A site built mostly of loops poses an awkward chemical problem for a helical binder, whose rigid scaffold must meet an irregular mixture of aromatic rings, exposed backbone and charged side chains. The bacterial peptide methionine sulfoxide reductase MsrB presented such a surface to a minibinder of 93 residues.

The target sequence was: MDDKKTADDLKARLSPLEYEVTQCSATEPPFRNAFWNHHESGIYVDVVSGEPLFSSTHKFDSGTGWPSFIQPIEPANVTEHADDAYGMRRTEVRSTGADSHLGHVFPDGPGPTGLRYCINSASLRFVPVSKLAEEGYGKYAALFETSK

The binder started as: SLRKEFNKLFPHFYEYLRIESEKNGEIRRLFKEYKEMTGEESREFQDIFQEKFIEAMEEALKKRPLSQKERLKIAIKVGLKALKEFLKERRKR

Co-folded model of the target and the binder:
């Protein structure tokens, strides 16, 4: 199937860090990644598949050194898995379409969800509001409309 | 590499602070001050912590192999010491 990709295809298309994070479950450096303090309005999509994952409207500054969100933009676009590394149980988050490692979700978030999705920037590509329609993400433009 | 391992362990150190702050007053004060740091200060702390973690790991690994749990314990011990020292110096600025 077309959603099965060889390691060589992904290595050619992805940066080394993007590959290590999404395909090998590596964790990028804290406070030295593209989006940990990024505040531009738009959406974050899977760097592998382009599937929409998170919205800037759900993003908050967690102080952890990685971008954090209170919820995914589409609940069906992420999956959750147990992770027992280093003897600590965490919940890994992966993308549904590409099966990319994204990061982890914690029950200590602000707002109504109580959740903190702690995500590697290297798993994400940012699409600013001005590019939503042209890149095929026009359905999300309504998230950024200002009420009177 | 030990740099890659540090990146995987740093979220566990953060989680340690968060959990322990609920039941330990000293850790609670440290975690509060940690969260008040600027992004630049947090990056400075992370650099110091990484350096000390690598030094501690290299010394320990000269003696014997270490399990994942033992590596986490080193990260927590080193991280707490580094954080206390960093915050002490920060308060002098």
């Amino acid at each position: 199937m077309d959603d099965k990709k060889t390691a060589d295809d992904l290595k050619a298309r992805l940066s080394p860090l993007e590959y290590e994070v999404t395909q090998c479950s590596a964790t990028e450096p804290p406070f030295r990644n593209a989006f940990w303090n990024h505040h531009e309005s738009g959406i974050y999509v899977d760097v592998v598949s382009g599937e929409p994952l998170f919205s800037s409207t759900h993003k908050f500054d967690s102080g952890t050194g990685w971008p954090s969100f209170i919820q995914p933009i589409e609940p069906a676009n992420v999956t959750e898995h147990a992770d027992d590394a280093y003897g600590m149980r965490r919940t890994e988050v992966r993308s549904t379409g590409a099966d990319s490692h994204l990061g982890h979700v914690f029950p200590d978030g602000p707002g109504p969800t109580g959740l903190r999705y702690c995500i590697n920037s290297a798993s994400l590509r940012f699409v600013p509001v001005s590019k939503l329609a042209e890149e095929g993400y026009g359905k999300y433009a309504a998230l950024f409309e200002t009420s009177k | 590499s030990l740099r890659k391992e540090f990146n995987k362990l740093f979220p566990h150190f953060y989680e340690y602070l968060r959990i322990e702050s609920e039941k330990n007053g000293e850790i609670r004060r440290l975690f509060k001050e940690y969260k008040e740091m600027t992004g630049e200060e947090s990056r400075e702390f992370q650099d110091i912590f990484q350096e000390k973690f690598i030094e501690a790991m290299e010394e320990a690994l000269k003696k014997r192999p270490l399990s994942q749990k033992e590596r986490l314990k080193i990260a927590i011990k080193v991280g707490l010491k580094a954080l206390k020292e960093f915050l002490k110096e920060r308060r002098k600025r």

All structures and effects on binding described here came from computational prediction, not from laboratory measurement. Each mutant was made from, and compared with, the best design available at the time, called the parent sequence.

The first mutation, p.Asn7Tyr, replaced an asparagine in binder helix 1 that rested against Glu28 and Pro29 of the target. The mutant was predicted to bind far less avidly than the parent sequence. No reliable bound arrangement emerged, so crowding of the target loop by the larger ring was only a possible explanation.

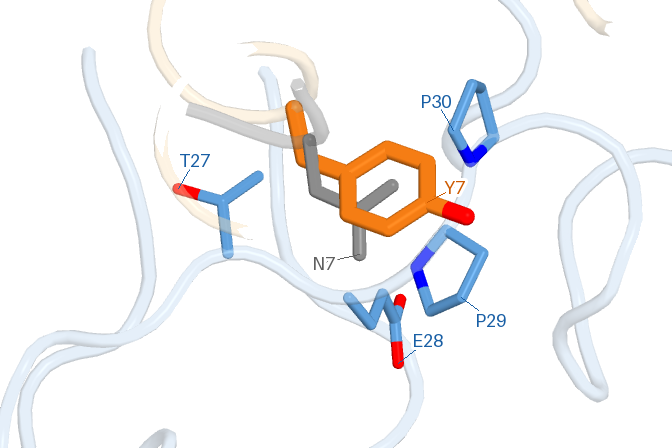
The p.Asn7Tyr mutation beside target Thr27, Glu28, Pro29 and Pro30, with the old side chain gray, the new one orange and target residues blue. The close-ups each come from a single predicted structure, whose polar contacts are dashed; the discussion ignores those that don't recur across predictions.

In helix 4, p.Lys69Gln removed the charge from a lysine lying against target Gly87. Introduced into the parent sequence, the change impaired predicted binding. The mutant could not be placed with confidence, and the lysine's modest contact offered no clear explanation.

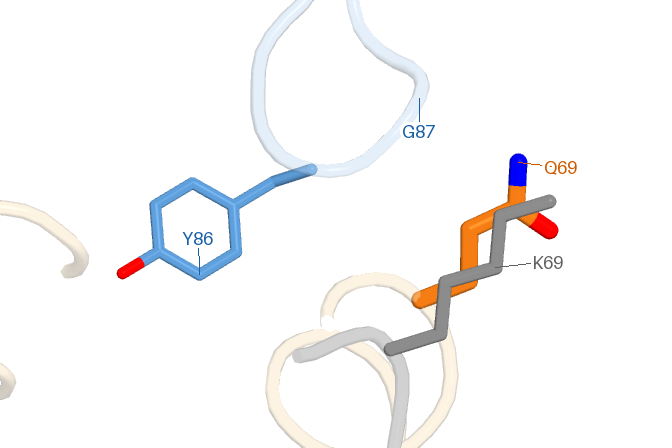
The p.Lys69Gln mutation with target Tyr86 and Gly87.

The helix 3 mutation p.Asp47Leu replaced an aspartate that formed a salt bridge with target Arg32. In this binder, it sharply reduced computed binding. The resulting geometry was uncertain, but leucine cannot pair with a guanidinium group, making loss of the salt bridge a likely cause.

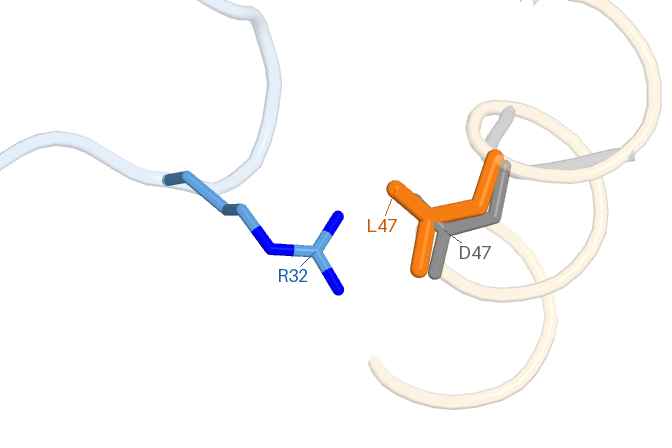
The p.Asp47Leu mutant superimposed on the parent's pose, with target Arg32.

Binder Gln68, in helix 4, lay against target Tyr86 and hydrogen-bonded to its backbone; p.Gln68Tyr exchanged its amide for a phenol. Against the target, this mutant was predicted to perform far worse than the parent sequence. It had no dependable pose, perhaps because a rigid ring could not reproduce the amide's approach to the backbone.

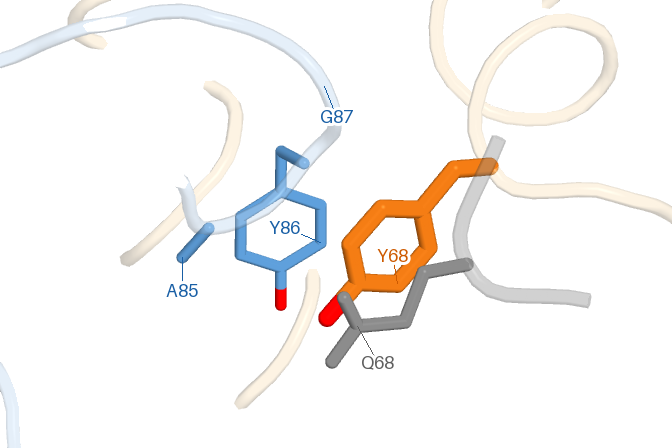
The p.Gln68Tyr mutation with target Ala85, Tyr86 and Gly87.

With p.Ser42Leu, a small polar residue in helix 3 that touched target Phe31 became larger and nonpolar. This binder was expected to hold the target more avidly than the parent sequence. Leucine kept the Phe31 contact and reached target Gly63, while binder Gln46 also came against Phe31. Fuller burial of that aromatic ring probably accounted for the gain, and the mutation was carried forward.

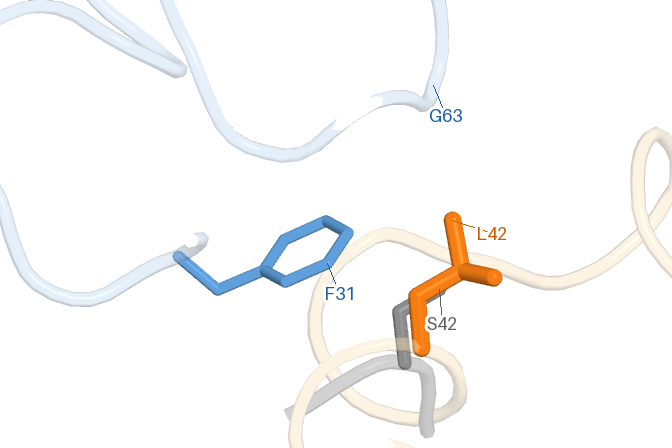
The p.Ser42Leu mutation with target Phe31 and Gly63.

The mutation p.Asn7Tyr then recurred in the Leu42 background, where the asparagine touched target Thr27, Glu28 and Pro29. Placed in this parent sequence, it severely impaired modelled binding. Tyrosine met Thr27, Pro29 and Pro30 but left Glu28; elsewhere, binder Gln46 lost target Phe31 and binder Glu15 gained target Met88. Together, the two tyrosine mutants suggested that this loop could not accept the ring without disturbing the wider fit.

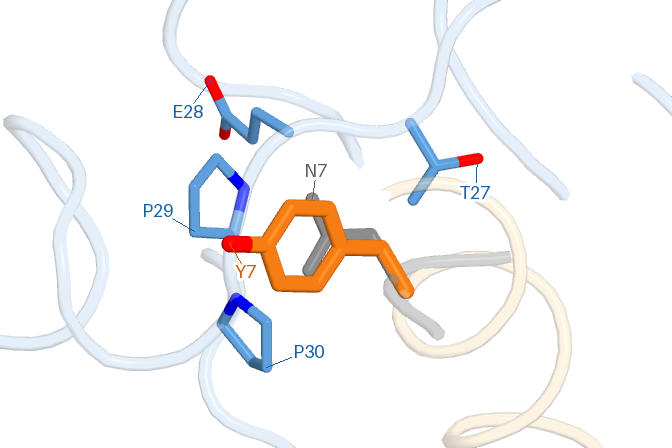
The p.Asn7Tyr mutation with target Thr27, Glu28, Pro29 and Pro30.

In helix 1, p.Phe10Tyr added a hydroxyl to a ring nestled among target Pro30, Phe31 and Trp66. The addition reduced predicted binding. Tyrosine retained Pro30 and Trp66 but lost Phe31, and binder Leu42 parted from target Gly63. A polar group was apparently ill suited to this hydrophobic cluster.

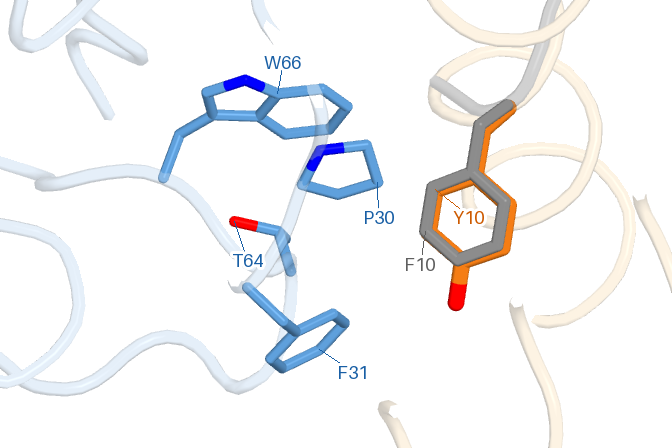
The p.Phe10Tyr mutation with target Pro30, Phe31, Thr64 and Trp66.

The neighbouring mutation, p.Pro11Gly, removed a helix 1 proline that leaned on target Trp66. In the prediction, this mutant performed far better than the parent sequence. Glycine only grazed Trp66, and binder Leu72 lost its contact with target Met88, so added packing did not explain the result. Removing proline may have eased helical strain or let the surrounding residues settle more favorably. Gly11 joined Leu42 in the parent sequence.

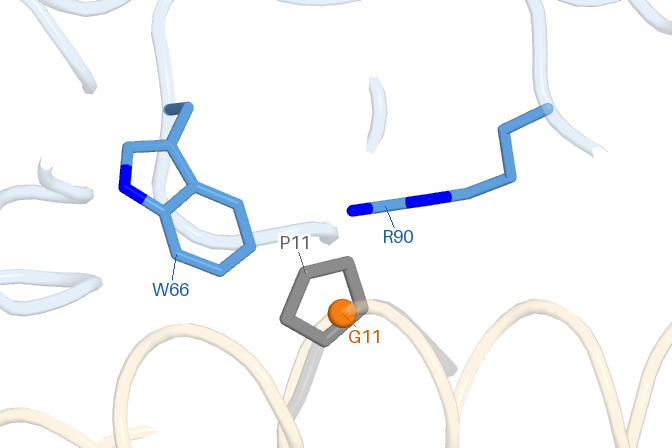
The p.Pro11Gly mutation with target Trp66 and Arg90.

One turn along, p.Glu15Val replaced a glutamate that touched target Met88 and Phe106 and formed a salt bridge with Arg116, while lying near the like charge of Asp108. The mutant was expected to bind about as avidly as the parent sequence and was not retained. Valine preserved both nonpolar contacts, and binder Tyr14 gained one with target Arg116. The lost attraction and the relieved repulsion may have roughly cancelled.

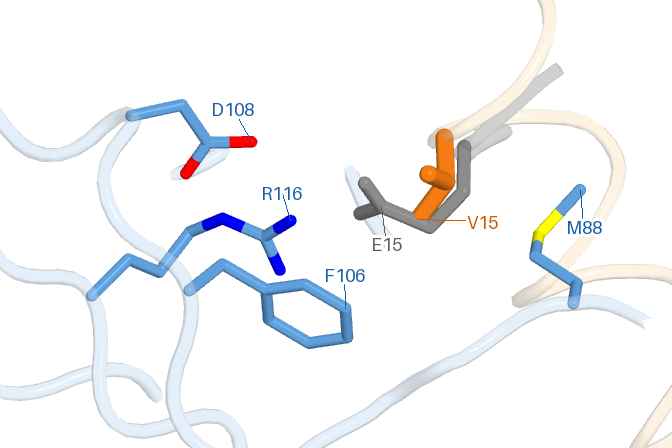
The p.Glu15Val mutation with target Met88, Phe106, Asp108 and Arg116.

Near the start of helix 1, p.Glu5Phe replaced a glutamate that both touched and hydrogen-bonded to target Tyr86. Swapped into the parent sequence, it greatly weakened computed binding. Phenylalanine still lay against Tyr86, and binder Leu72 regained target Met88, but the hydrogen bond was gone. Nonpolar contact seemed a poor substitute for it.

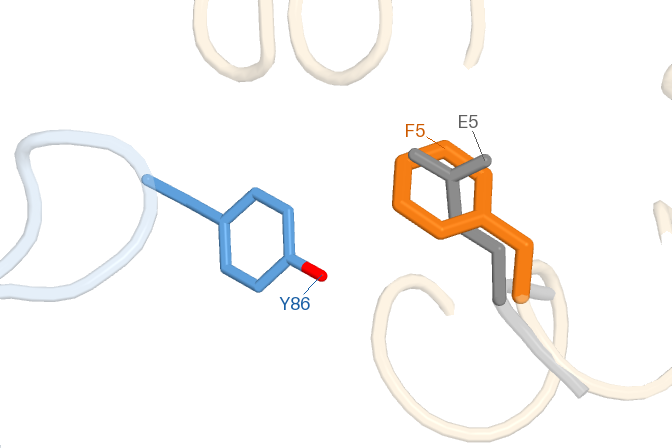
The p.Glu5Phe mutation with target Tyr86.

The charge reversal p.Arg18Glu affected a helix 1 arginine that paired with target Asp108 while sitting close to target Arg116. In this binder, it lowered predicted affinity. Glutamate remained against Asp108, probably turning attraction into repulsion. The surrounding charges also rearranged, with binder Glu15 switching its salt bridge from target Arg116 to Arg90.

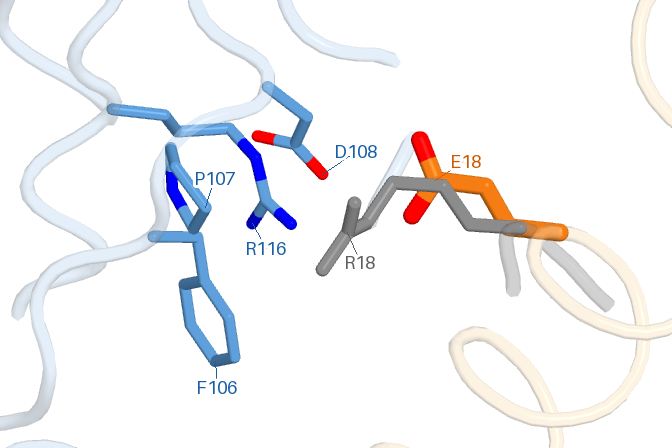
The p.Arg18Glu mutation with target Phe106, Pro107, Asp108 and Arg116.

The mutation p.Lys69Ser shortened the helix 4 lysine, which by then only brushed target Tyr86 and Gly87. The mutant was computed to perform on par with the parent sequence, and lysine was kept. Serine made no persistent target contact, suggesting that the position was peripheral in this background. The earlier glutamine result therefore did not establish a general need for positive charge there.

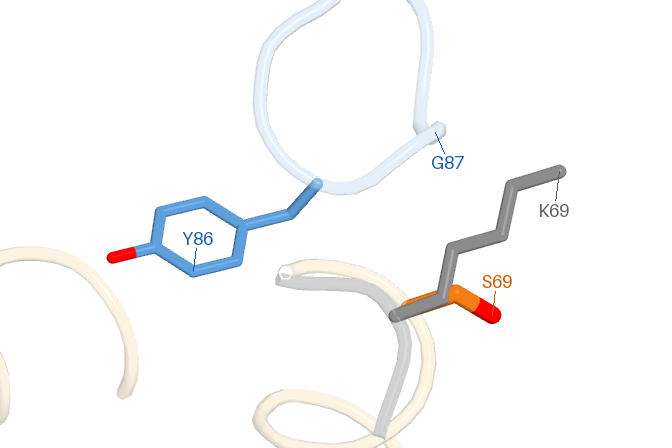
The p.Lys69Ser mutation with target Tyr86 and Gly87.

In helix 1, p.Leu9Arg put a charged side chain where leucine had rested on target Tyr86. This binder was predicted to engage the target far less avidly than the parent sequence. Arginine touched Tyr86 and hydrogen-bonded to its backbone, but binder Glu5 lost both its packing and its hydrogen bond to that tyrosine, and binder Leu42 lost target Gly63. The new bond apparently came at the expense of a better arrangement.

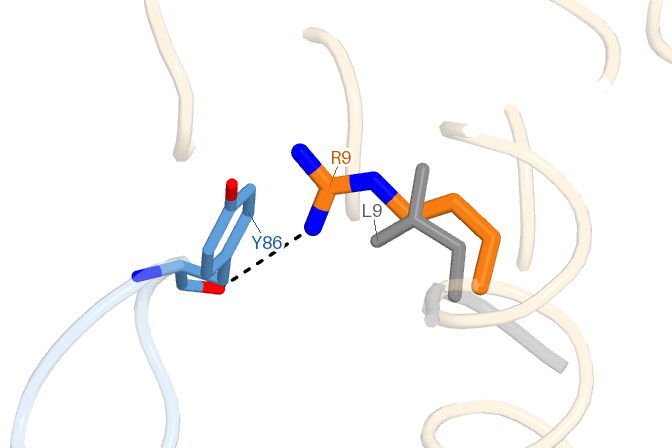
The p.Leu9Arg mutation with target Tyr86.

Binder His12, also in helix 1, sat among target Tyr86, Met88 and Arg90 and hydrogen-bonded to the arginine; p.His12Trp enlarged its ring system. Introduced into the parent sequence, the change strongly impaired modelled binding. Tryptophan still touched Met88 and Arg90 but lacked the hydrogen bond, and both it and binder Leu72 lost Tyr86. The indole was probably too bulky for the space.

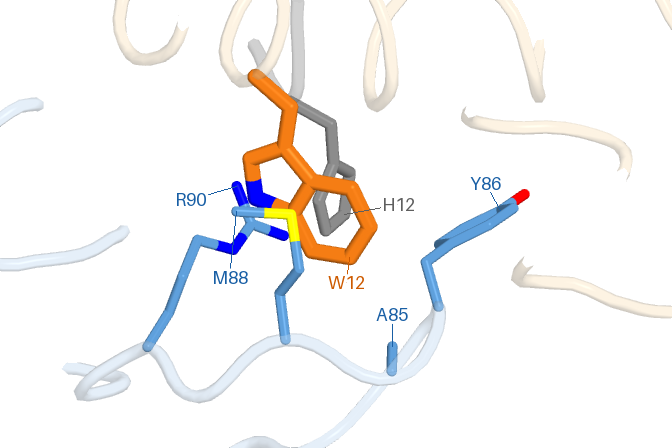
The p.His12Trp mutation with target Ala85, Tyr86, Met88 and Arg90.

With p.Phe10Asp, a short acid replaced the helix 1 ring that contacted target Pro30, Phe31 and Trp66. In this binder, the mutation greatly reduced predicted binding. Aspartate scarcely reached Pro30 and Trp66, binder Leu42 left target Gly63, and binder Gln46 lost its hydrogen bond to target Arg32. Like the tyrosine mutant, it pointed to a preference for a sizeable, wholly nonpolar side chain.

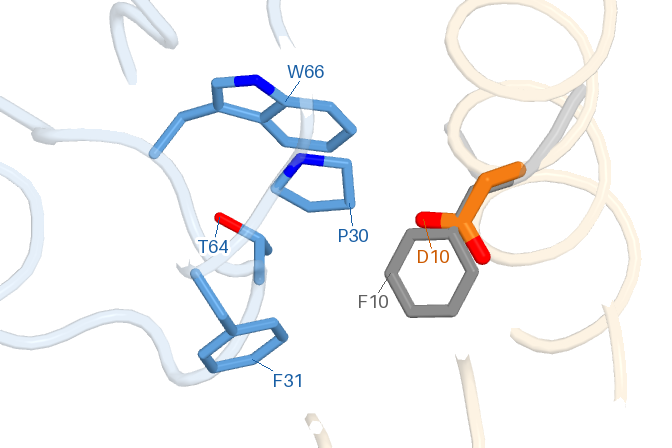
The p.Phe10Asp mutation with target Pro30, Phe31, Thr64 and Trp66.

The mutation p.His12Met placed a thioether chain where histidine had touched target Tyr86, Met88 and Arg90 and hydrogen-bonded to Arg90. Against the target, the mutant was predicted to outperform the parent sequence, and it was adopted. Methionine kept the same neighbours without the hydrogen bond, while binder Tyr14, Lys69 and Arg71 gained contacts with target Arg116, Gly87 and Tyr86, respectively. Since tryptophan had also lost that bond, a flexible fit that preserved contact with Tyr86 likely mattered more.

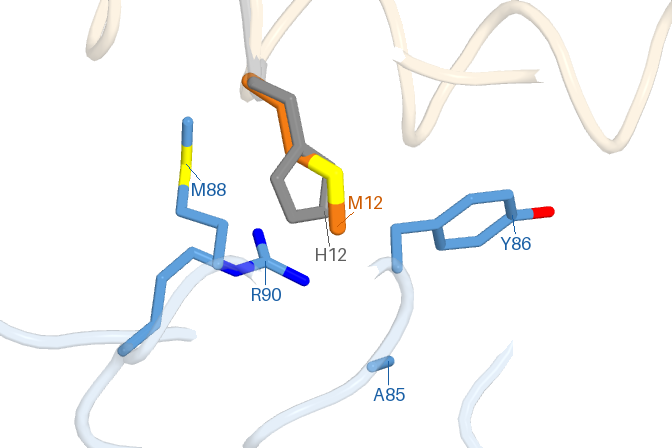
The p.His12Met mutation with target Ala85, Tyr86, Met88 and Arg90.

The best design overall combined p.Ser42Leu, p.Pro11Gly and p.His12Met. It had a confidently modelled interface and was predicted to bind far better than the starting design.

Its sequence was: SLRKEFNKLFGMFYEYLRIESEKNGEIRRLFKEYKEMTGEELREFQDIFQEKFIEAMEEALKKRPLSQKERLKIAIKVGLKALKEFLKERRKR

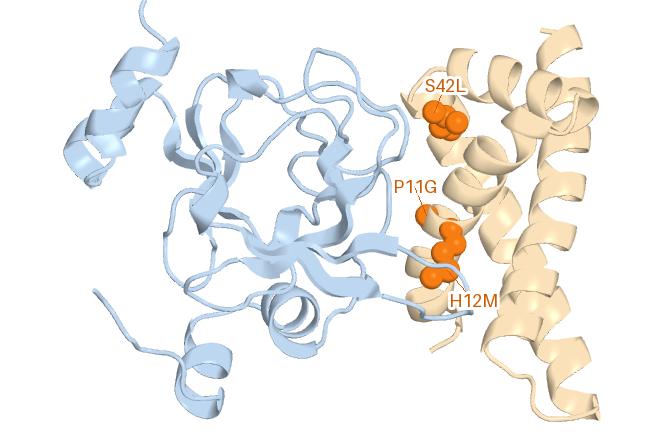
The whole final complex, with the target pale blue, the binder pale orange and the side chains that differ from the start as orange spheres.

The predictions favored a binder that covered the target's nonpolar patches with well-fitted hydrophobic side chains: Phe10 against target Pro30, Phe31 and Trp66, Leu42 against Phe31, and Leu9 and a flexible Met12 around target Tyr86. They also favored specific polar partners, with binder Glu5 and Gln68 hydrogen-bonding to Tyr86, and binder Asp47 and Arg18 pairing with target Arg32 and Asp108, respectively. Glycine was strongly preferred to proline at binder position 11, whereas position 15 tolerated valine and position 69 gave mixed results. The changes they disfavored were bulky rings at binder positions 7, 12 and 68, polarity at 10, positive charge at 9, and loss of the complementary polar groups at 5, 18 and 47.